Q: The target is the archaeal small ribosomal subunit protein uS10: MSKARIRLESQNCADLDAVCNQIRDIAVRAGVELKGPVPLPTKKLRISTRKTPCGDGSDTYEKWEMRIHKRLIEITADDRIMREVMRIRIPDSVHVEMTLG

The starting nanobody is: QVQLVESGGGLVQAGGSLRLSCAASGFTSSDQVTAWFRRAPGKEREFVAAINWSPSMTFYTDSVKGRFTISRDHAKNTVSLQMNSLRPEDTAVYYCATKRIDDDYDYWGQGTRVTVSA

Backbone model:
């Protein structure tokens, strides 16, 4: 058995929470201990984009703020559980990083 | 059928960086997992990092977390391992391996040697 620390991040909270729920369901079915999901500080990204110009030769920039929401889950896992986690269909908006101890 | 060719190994001083690449041919699957393993002299092979196909998931052993970054380039059909802050204990032959999620790692490269001098 090893500990897996699972870090999830997404711009879309609904997609993020859905993936966290699937991981919890795997843990419940397997009877292993799960800690979390713990919300982590939201990462904010600022993006400057060029607006469609209304006038020739004028550059106008629009600032956008992107919020990246993060969750941390800890699970005690073996090879079978990790294969179940790898089968989760992950939306394109969600990224998952695992550390195996 | 599946061929894996590693590259990027070499000699580097402690604190330095190397980037390993694993080029795959003859195999494409959306449930593919590609991993790096390493074998130090006198030790058994150990897991280093892995990445799935999409590549929405990455996996790291604890000893390399924060120093190594695995990535996939679909256009080149390659998986790379960026190794930063290298230490002498990272000295090993690094192997690329691939499998489908439900399989074992059955396809392996020949390995690329990484030596980290003090």
């Amino acid at each position: 058995m090893s500990k897996a620390r699972i870090r999830l991040e997404s711009q879309n909270c609904a997609d993020l929470d859905a993936v966290c729920n699937q991981i919890r369901d795997i843990a419940v079915r397997a009877g292993v201990e799960l800690k979390g999901p713990v919300p982590l500080p939201t990462k904010k990204l600022r993006i400057s984009t060029r607006k469609t110009p209304c006038g020739d030769g004028s550059d106008t920039y629009e600032k956008w703020e992107m919020r990246i929401h993060k969750r941390l889950i800890e699970i005690t896992a073996d090879d079978r559980i990790m294969r179940e986690v790898m089968r989760i269909r992950i939306p394109d908006s969600v990224h998952v990083e695992m550390t195996l101890g | 059928q599946v061929q894996l060719v590693e590259s990027g190994g070499g000699l580097v001083q402690a604190g330095g960086s190397l980037r390993l690449s694993c080029a795959a041919s003859g195999f494409t699957s959306s449930d593919q997992v590609t991993a790096w393993f390493r074998r130090a002299p006198g030790k058994e092979r150990e897991f280093v990092a892995a990445i799935n196909w999409s590549p929405s998931m990455t996996f790291y052993t604890d000893s390399v977390k924060g120093r190594f970054t695995i990535s996939r380039d679909h256009a080149k059909n390659t998986v790379s391992l960026q190794m930063n802050s290298l230490r002498p204990e990272d000295t090993a032959v690094y192997y690329c391996a691939t499998k489908r999620i439900d399989d074992d790692y059955d396809y392996w490269g020949q390995g690329t040697r990484v030596t980290v001098s003090a």

Where do they meet?

A: All structures and outcomes here are computed, not measured. With each chain numbered sequentially, binder residues 56, 58, 60 and 62 pair backbone to backbone with the target strand from Val96 to Leu100. The binder's CDR2 covers a hydrophobic patch around target Met86, while its acidic CDR3 meets Arg83 and Arg87 on the target helix.

Q: What does the first round, Pro55 to Gly, do?

A: The predicted effect is positive, and this becomes the template, the design that further replacements build on. In CDR2, proline has no stable target contact, and glycine only grazes target His95. Added loop flexibility may explain the gain.

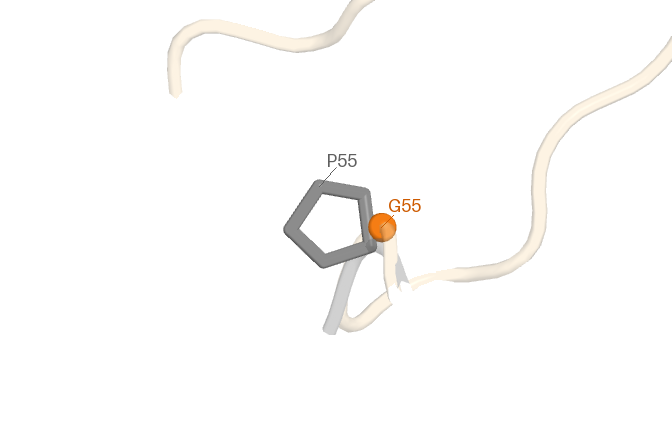
Pro55 to Gly, with old side chains gray, new ones orange and target residues blue, though none is near enough to appear here. Throughout, dashed lines are the polar contacts of just the one model drawn; a bond that most other predictions lack is treated as absent in the text.

Q: And Ile101 to Val?

A: It is expected to hurt greatly. This CDR3 isoleucine rests against target Arg83, Met86 and Arg87, and its backbone hydrogen-bonds to Arg83. Valine, one carbon smaller, loses that bond and the Arg87 contact, suggesting that reach matters.

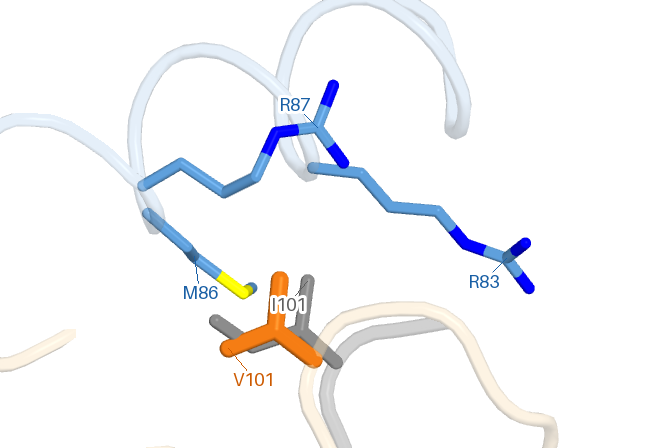
Ile101 to Val beside target Arg83, Met86 and Arg87.

Q: What about Gly55 to Pro with Asp103 to Gly?

A: The predicted effect is strongly negative. Proline gives up the light touch on target His95, and position 103 in CDR3 loses its backbone hydrogen bond to target Arg83. Both may contribute.

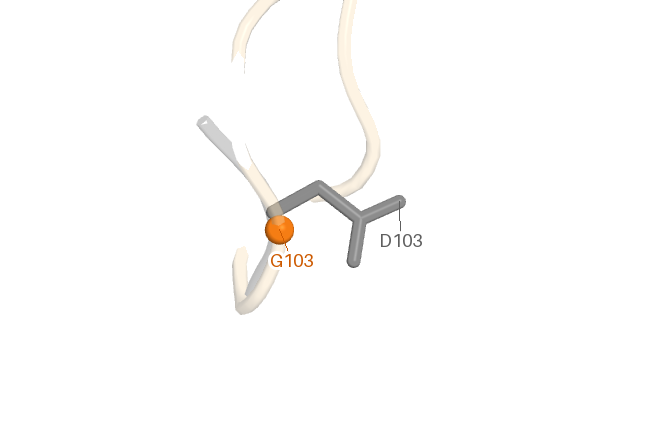
Asp103 to Gly, with no target residue close enough to show.

Q: Thr34 to Asp with Ser56 to Asn?

A: The predicted effect is about neutral, so the template stays. Position 34 in CDR1 has no lasting target contact either way. Asn56 keeps serine's contacts with target Ile90 and Val96 and adds a hydrogen bond to the Ile90 backbone, without a net gain for the pair.

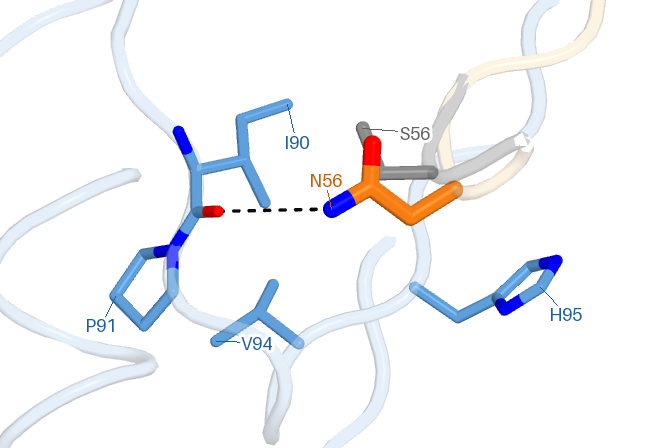
Ser56 to Asn near target Ile90, Pro91, Val94 and His95.

Q: How do Val33 to Thr, Phe59 to Tyr and Asp103 to Ile fare together?

A: They are expected to hurt badly, and no reliable complex emerges. In the template, Val33 brushes target Met86, Phe59 lies against Met82, Met86 and Met98, and binder Asp103 bonds to target Arg83. A hydroxyl may suit those methionines poorly, but its effect is not isolated.

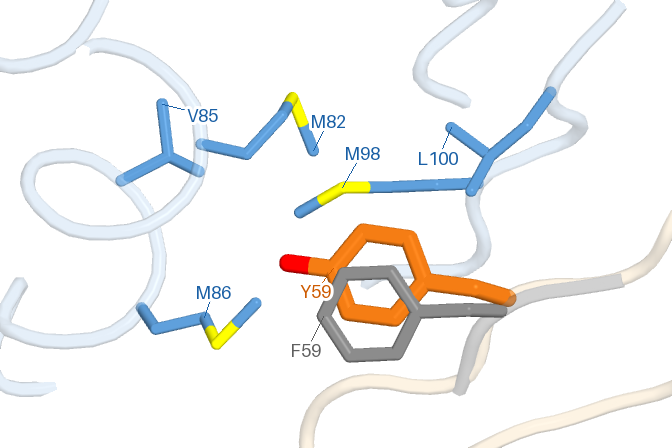
Phe59 to Tyr, overlaid on the template's pose, with target Met82, Val85, Met86, Met98 and Leu100.

Q: Met57 to Gly with Asp102 to Glu?

A: A large negative effect is predicted, with the binder's placement uncertain. Glycine removes the side chain that covers target Met86, Ile90 and Val96. Glutamate keeps the charge of Asp102, but its length might disturb the salt bridge to target Arg87.

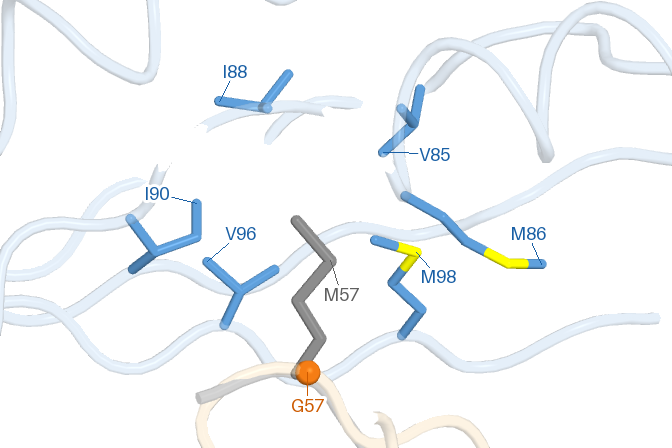
Met57 to Gly on the template's pose, with target Val85, Met86, Ile88, Ile90, Val96 and Met98.

Q: Val33 to Lys with Ser56 to Phe?

A: This pair is expected to hurt severely and gives no trustworthy structure. Lysine could put a charge beside target Met86, while phenylalanine might crowd the spot where serine meets target Ile90 and Val96.

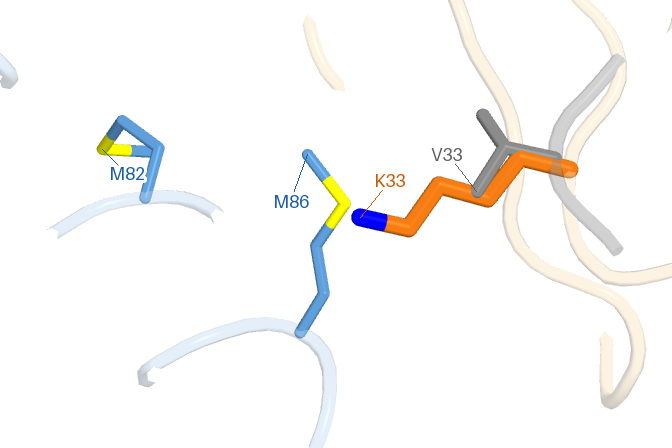
Val33 to Lys on the template's pose, with target Met82 and Met86.

Q: What happens with Ile101 to Asp alone?

A: The predicted effect is strongly negative, leaving no dependable binding arrangement. An acid might seem suited to target Arg83 and Arg87, but isoleucine probably supplies nonpolar contact with their long side chains and with Met86, which aspartate cannot match.

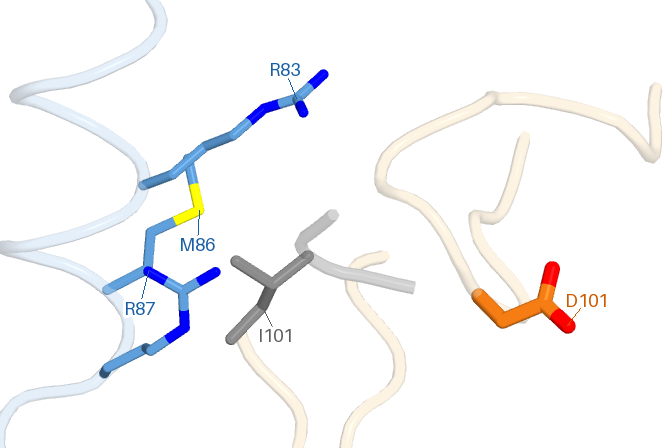
Ile101 to Asp on the template's pose, with target Arg83, Met86 and Arg87.

Q: And Ile101 to Glu with Asp103 to Gly?

A: They are expected to hurt heavily, and the complex is unresolved. Glutamate would bring charge to the hydrophobic contact with target Met86, and glycine may loosen the loop where it bonds to Arg83.

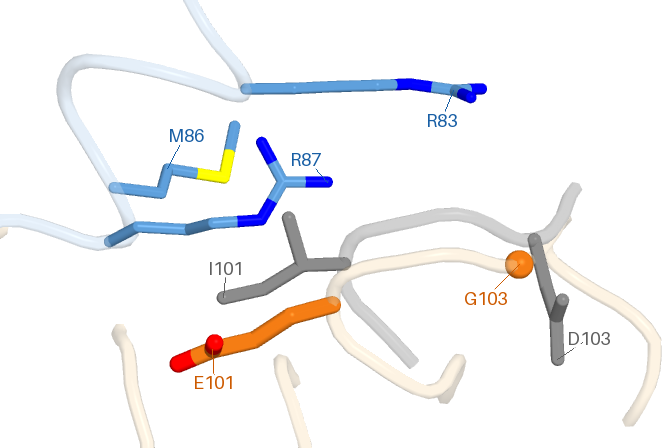
Ile101 to Glu and Asp103 to Gly on the template's pose, with target Arg83, Met86 and Arg87.

Q: Gly55 to Tyr with Asp102 to Pro?

A: This round's predicted effect is very negative, with no credible placement. Tyrosine adds bulk where glycine only skims target His95. Proline removes the charge that pairs with target Arg87 and may distort the backbone that bonds to Arg83.

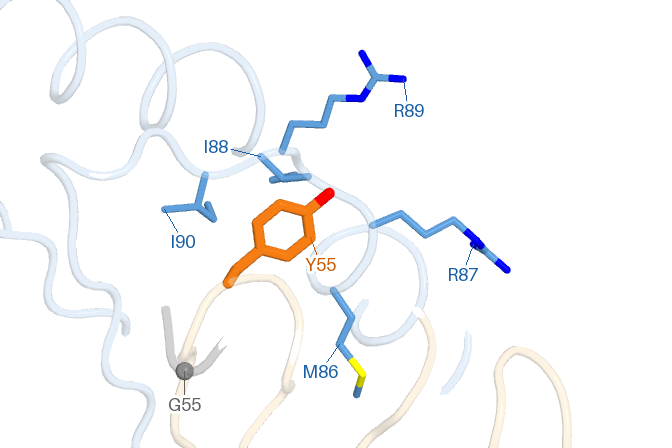
Gly55 to Tyr on the template's pose, with target Met86 through Ile90.

Q: Phe59 to Tyr with Asp103 to Tyr?

A: These are expected to hurt greatly, and their new contacts cannot be read reliably. One adds a polar group among the target's methionines, and the other swaps an acid near target Arg83 for a bulky ring. Either could be responsible.

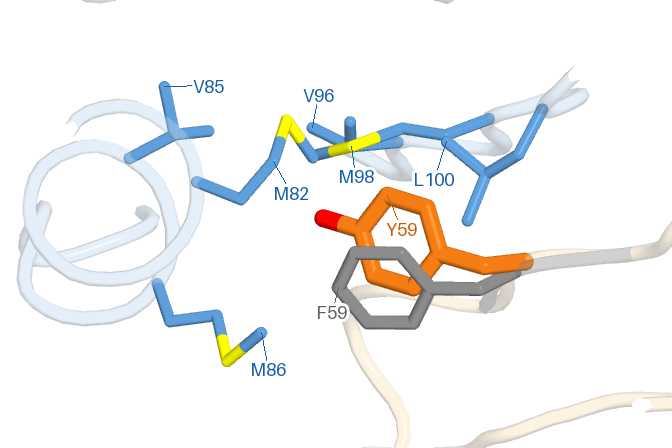
Phe59 to Tyr on the template's pose, with target Met82, Val85, Met86, Val96, Met98 and Leu100.

Q: What about Gln32 to Arg, Ser56 to Asn and Phe59 to Met?

A: Together they are expected to help, and all three enter the template. Asn56 hydrogen-bonds to the target backbone at Ile90, Pro91 and Val94 and leans on His95. Met59 keeps target Met86 and Met98 while trading Met82 for Leu100. Position 32 in CDR1 has no persistent contact before or after, and binder Asp103 loses its bond to target Arg83. Better loop anchoring and a more adaptable hydrophobic side chain are plausible reasons, but the credit cannot be divided.

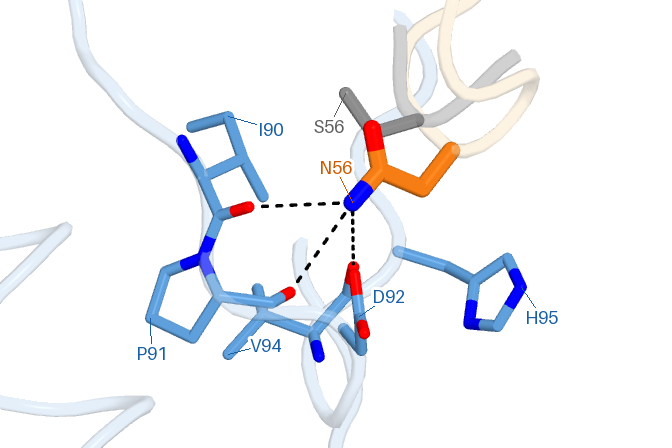
Ser56 to Asn beside target Ile90, Pro91, Asp92, Val94 and His95.

Q: And Ile101 to Glu by itself?

A: The predicted effect is sharply negative. Isoleucine sits against target Met86 and Arg87, whereas glutamate merely grazes Arg87. Binder Lys65 also stops packing against target Glu97. Nonpolar contact again appears to matter more here than complementary charge.

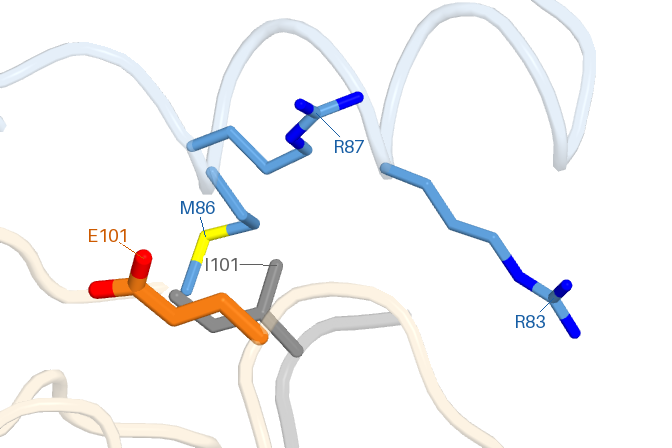
Ile101 to Glu beside target Arg83, Met86 and Arg87.

Q: Asn56 to Gln with Met59 to Ile?

A: A positive effect is predicted, and both are carried forward. Gln56 keeps the hydrogen bonds to the target backbone but leaves His95, and Ile59 touches the same target residues as methionine. Elsewhere, binder Asp62 gains a salt bridge with target Arg5, while binder Lys65 loses its packing and salt bridge with target Glu97. These contacts do not clearly explain the gain.

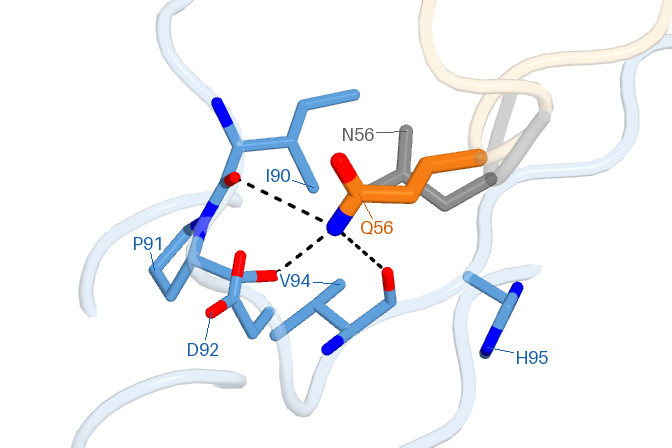
Asn56 to Gln beside target Ile90, Pro91, Asp92, Val94 and His95.

Q: Ile59 to Arg, Ile101 to Val and Asp102 to Ser?

A: The combination is expected to hurt badly and yields no convincing complex. Arginine would bring charge among target Met86, Met98 and Leu100, and serine cannot form the salt bridge to Arg87. Valine at 101 is already unfavorable alone in an earlier template.

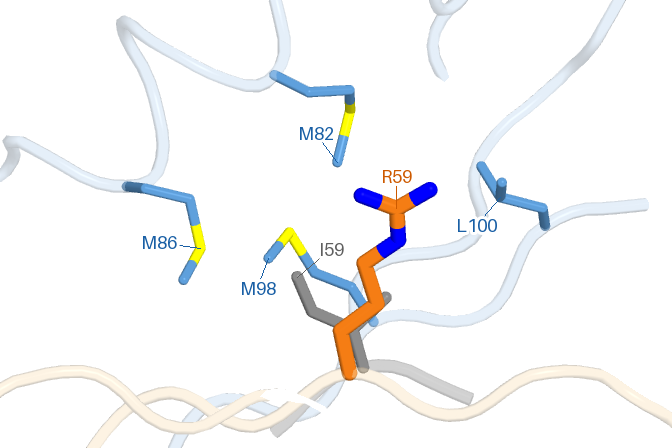
Ile59 to Arg on the template's pose, with target Met82, Met86, Met98 and Leu100.

Q: Gln56 to Ser with Thr58 to Ile?

A: The predicted effect is negative. Serine loses the side-chain hydrogen bonds to target Ile90, Pro91 and Val94. Ile58 keeps the strand pairing and adds contact with target His95, and binder Lys65 regains its salt bridge to target Glu97. The lost bonds may outweigh these gains, though Ile58 could carry its own cost.

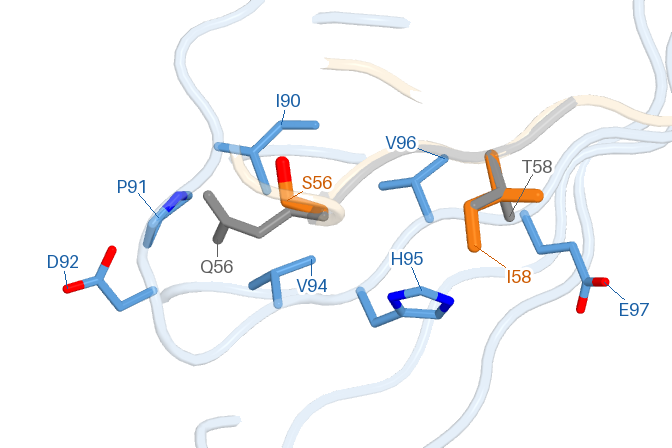
Gln56 to Ser and Thr58 to Ile, with target Ile90 through Asp92 and Val94 through Glu97.

Q: Which design comes out best overall?

A: The one carrying Gln32 to Arg, Pro55 to Gly, Ser56 to Gln and Phe59 to Ile, which is predicted to be far better than the start: QVQLVESGGGLVQAGGSLRLSCAASGFTSSDRVTAWFRRAPGKEREFVAAINWSGQMTIYTDSVKGRFTISRDHAKNTVSLQMNSLRPEDTAVYYCATKRIDDDYDYWGQGTRVTVSA

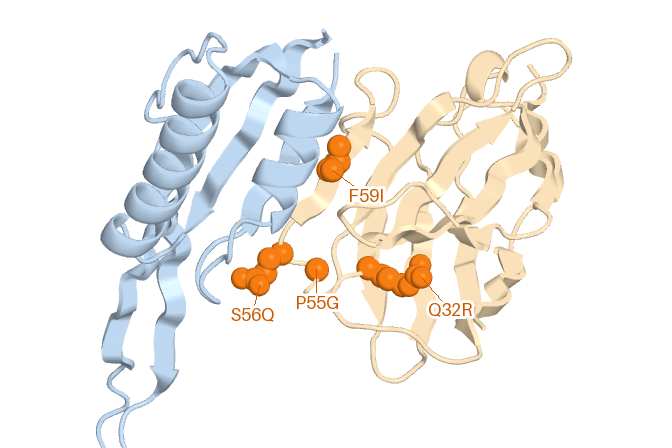
The final complex, with the target pale blue, the binder pale orange and side chains that differ from the start as orange spheres.

Q: So what does this target want from a binder?

A: The predictions favor backbone pairing with the target strand through binder positions 56, 58, 60 and 62, alongside hydrophobic cover from Phe47, Met57, Ile59 and Ile101. The better designs combine glycine at 55, an amide at 56 that reaches the target loop's backbone, and a nonaromatic hydrophobic residue at 59. Binder Asp62, Asp102 and Asp104 supply salt bridges to target Arg5, Arg87 and Arg83, respectively.

The clearest thing to avoid is shortening Ile101 or making it acidic, despite the nearby arginines. The predictions also disfavor tyrosine or arginine at 59, glycine at 57, and replacing Asp102 or Asp103, though that evidence comes only from combined replacements.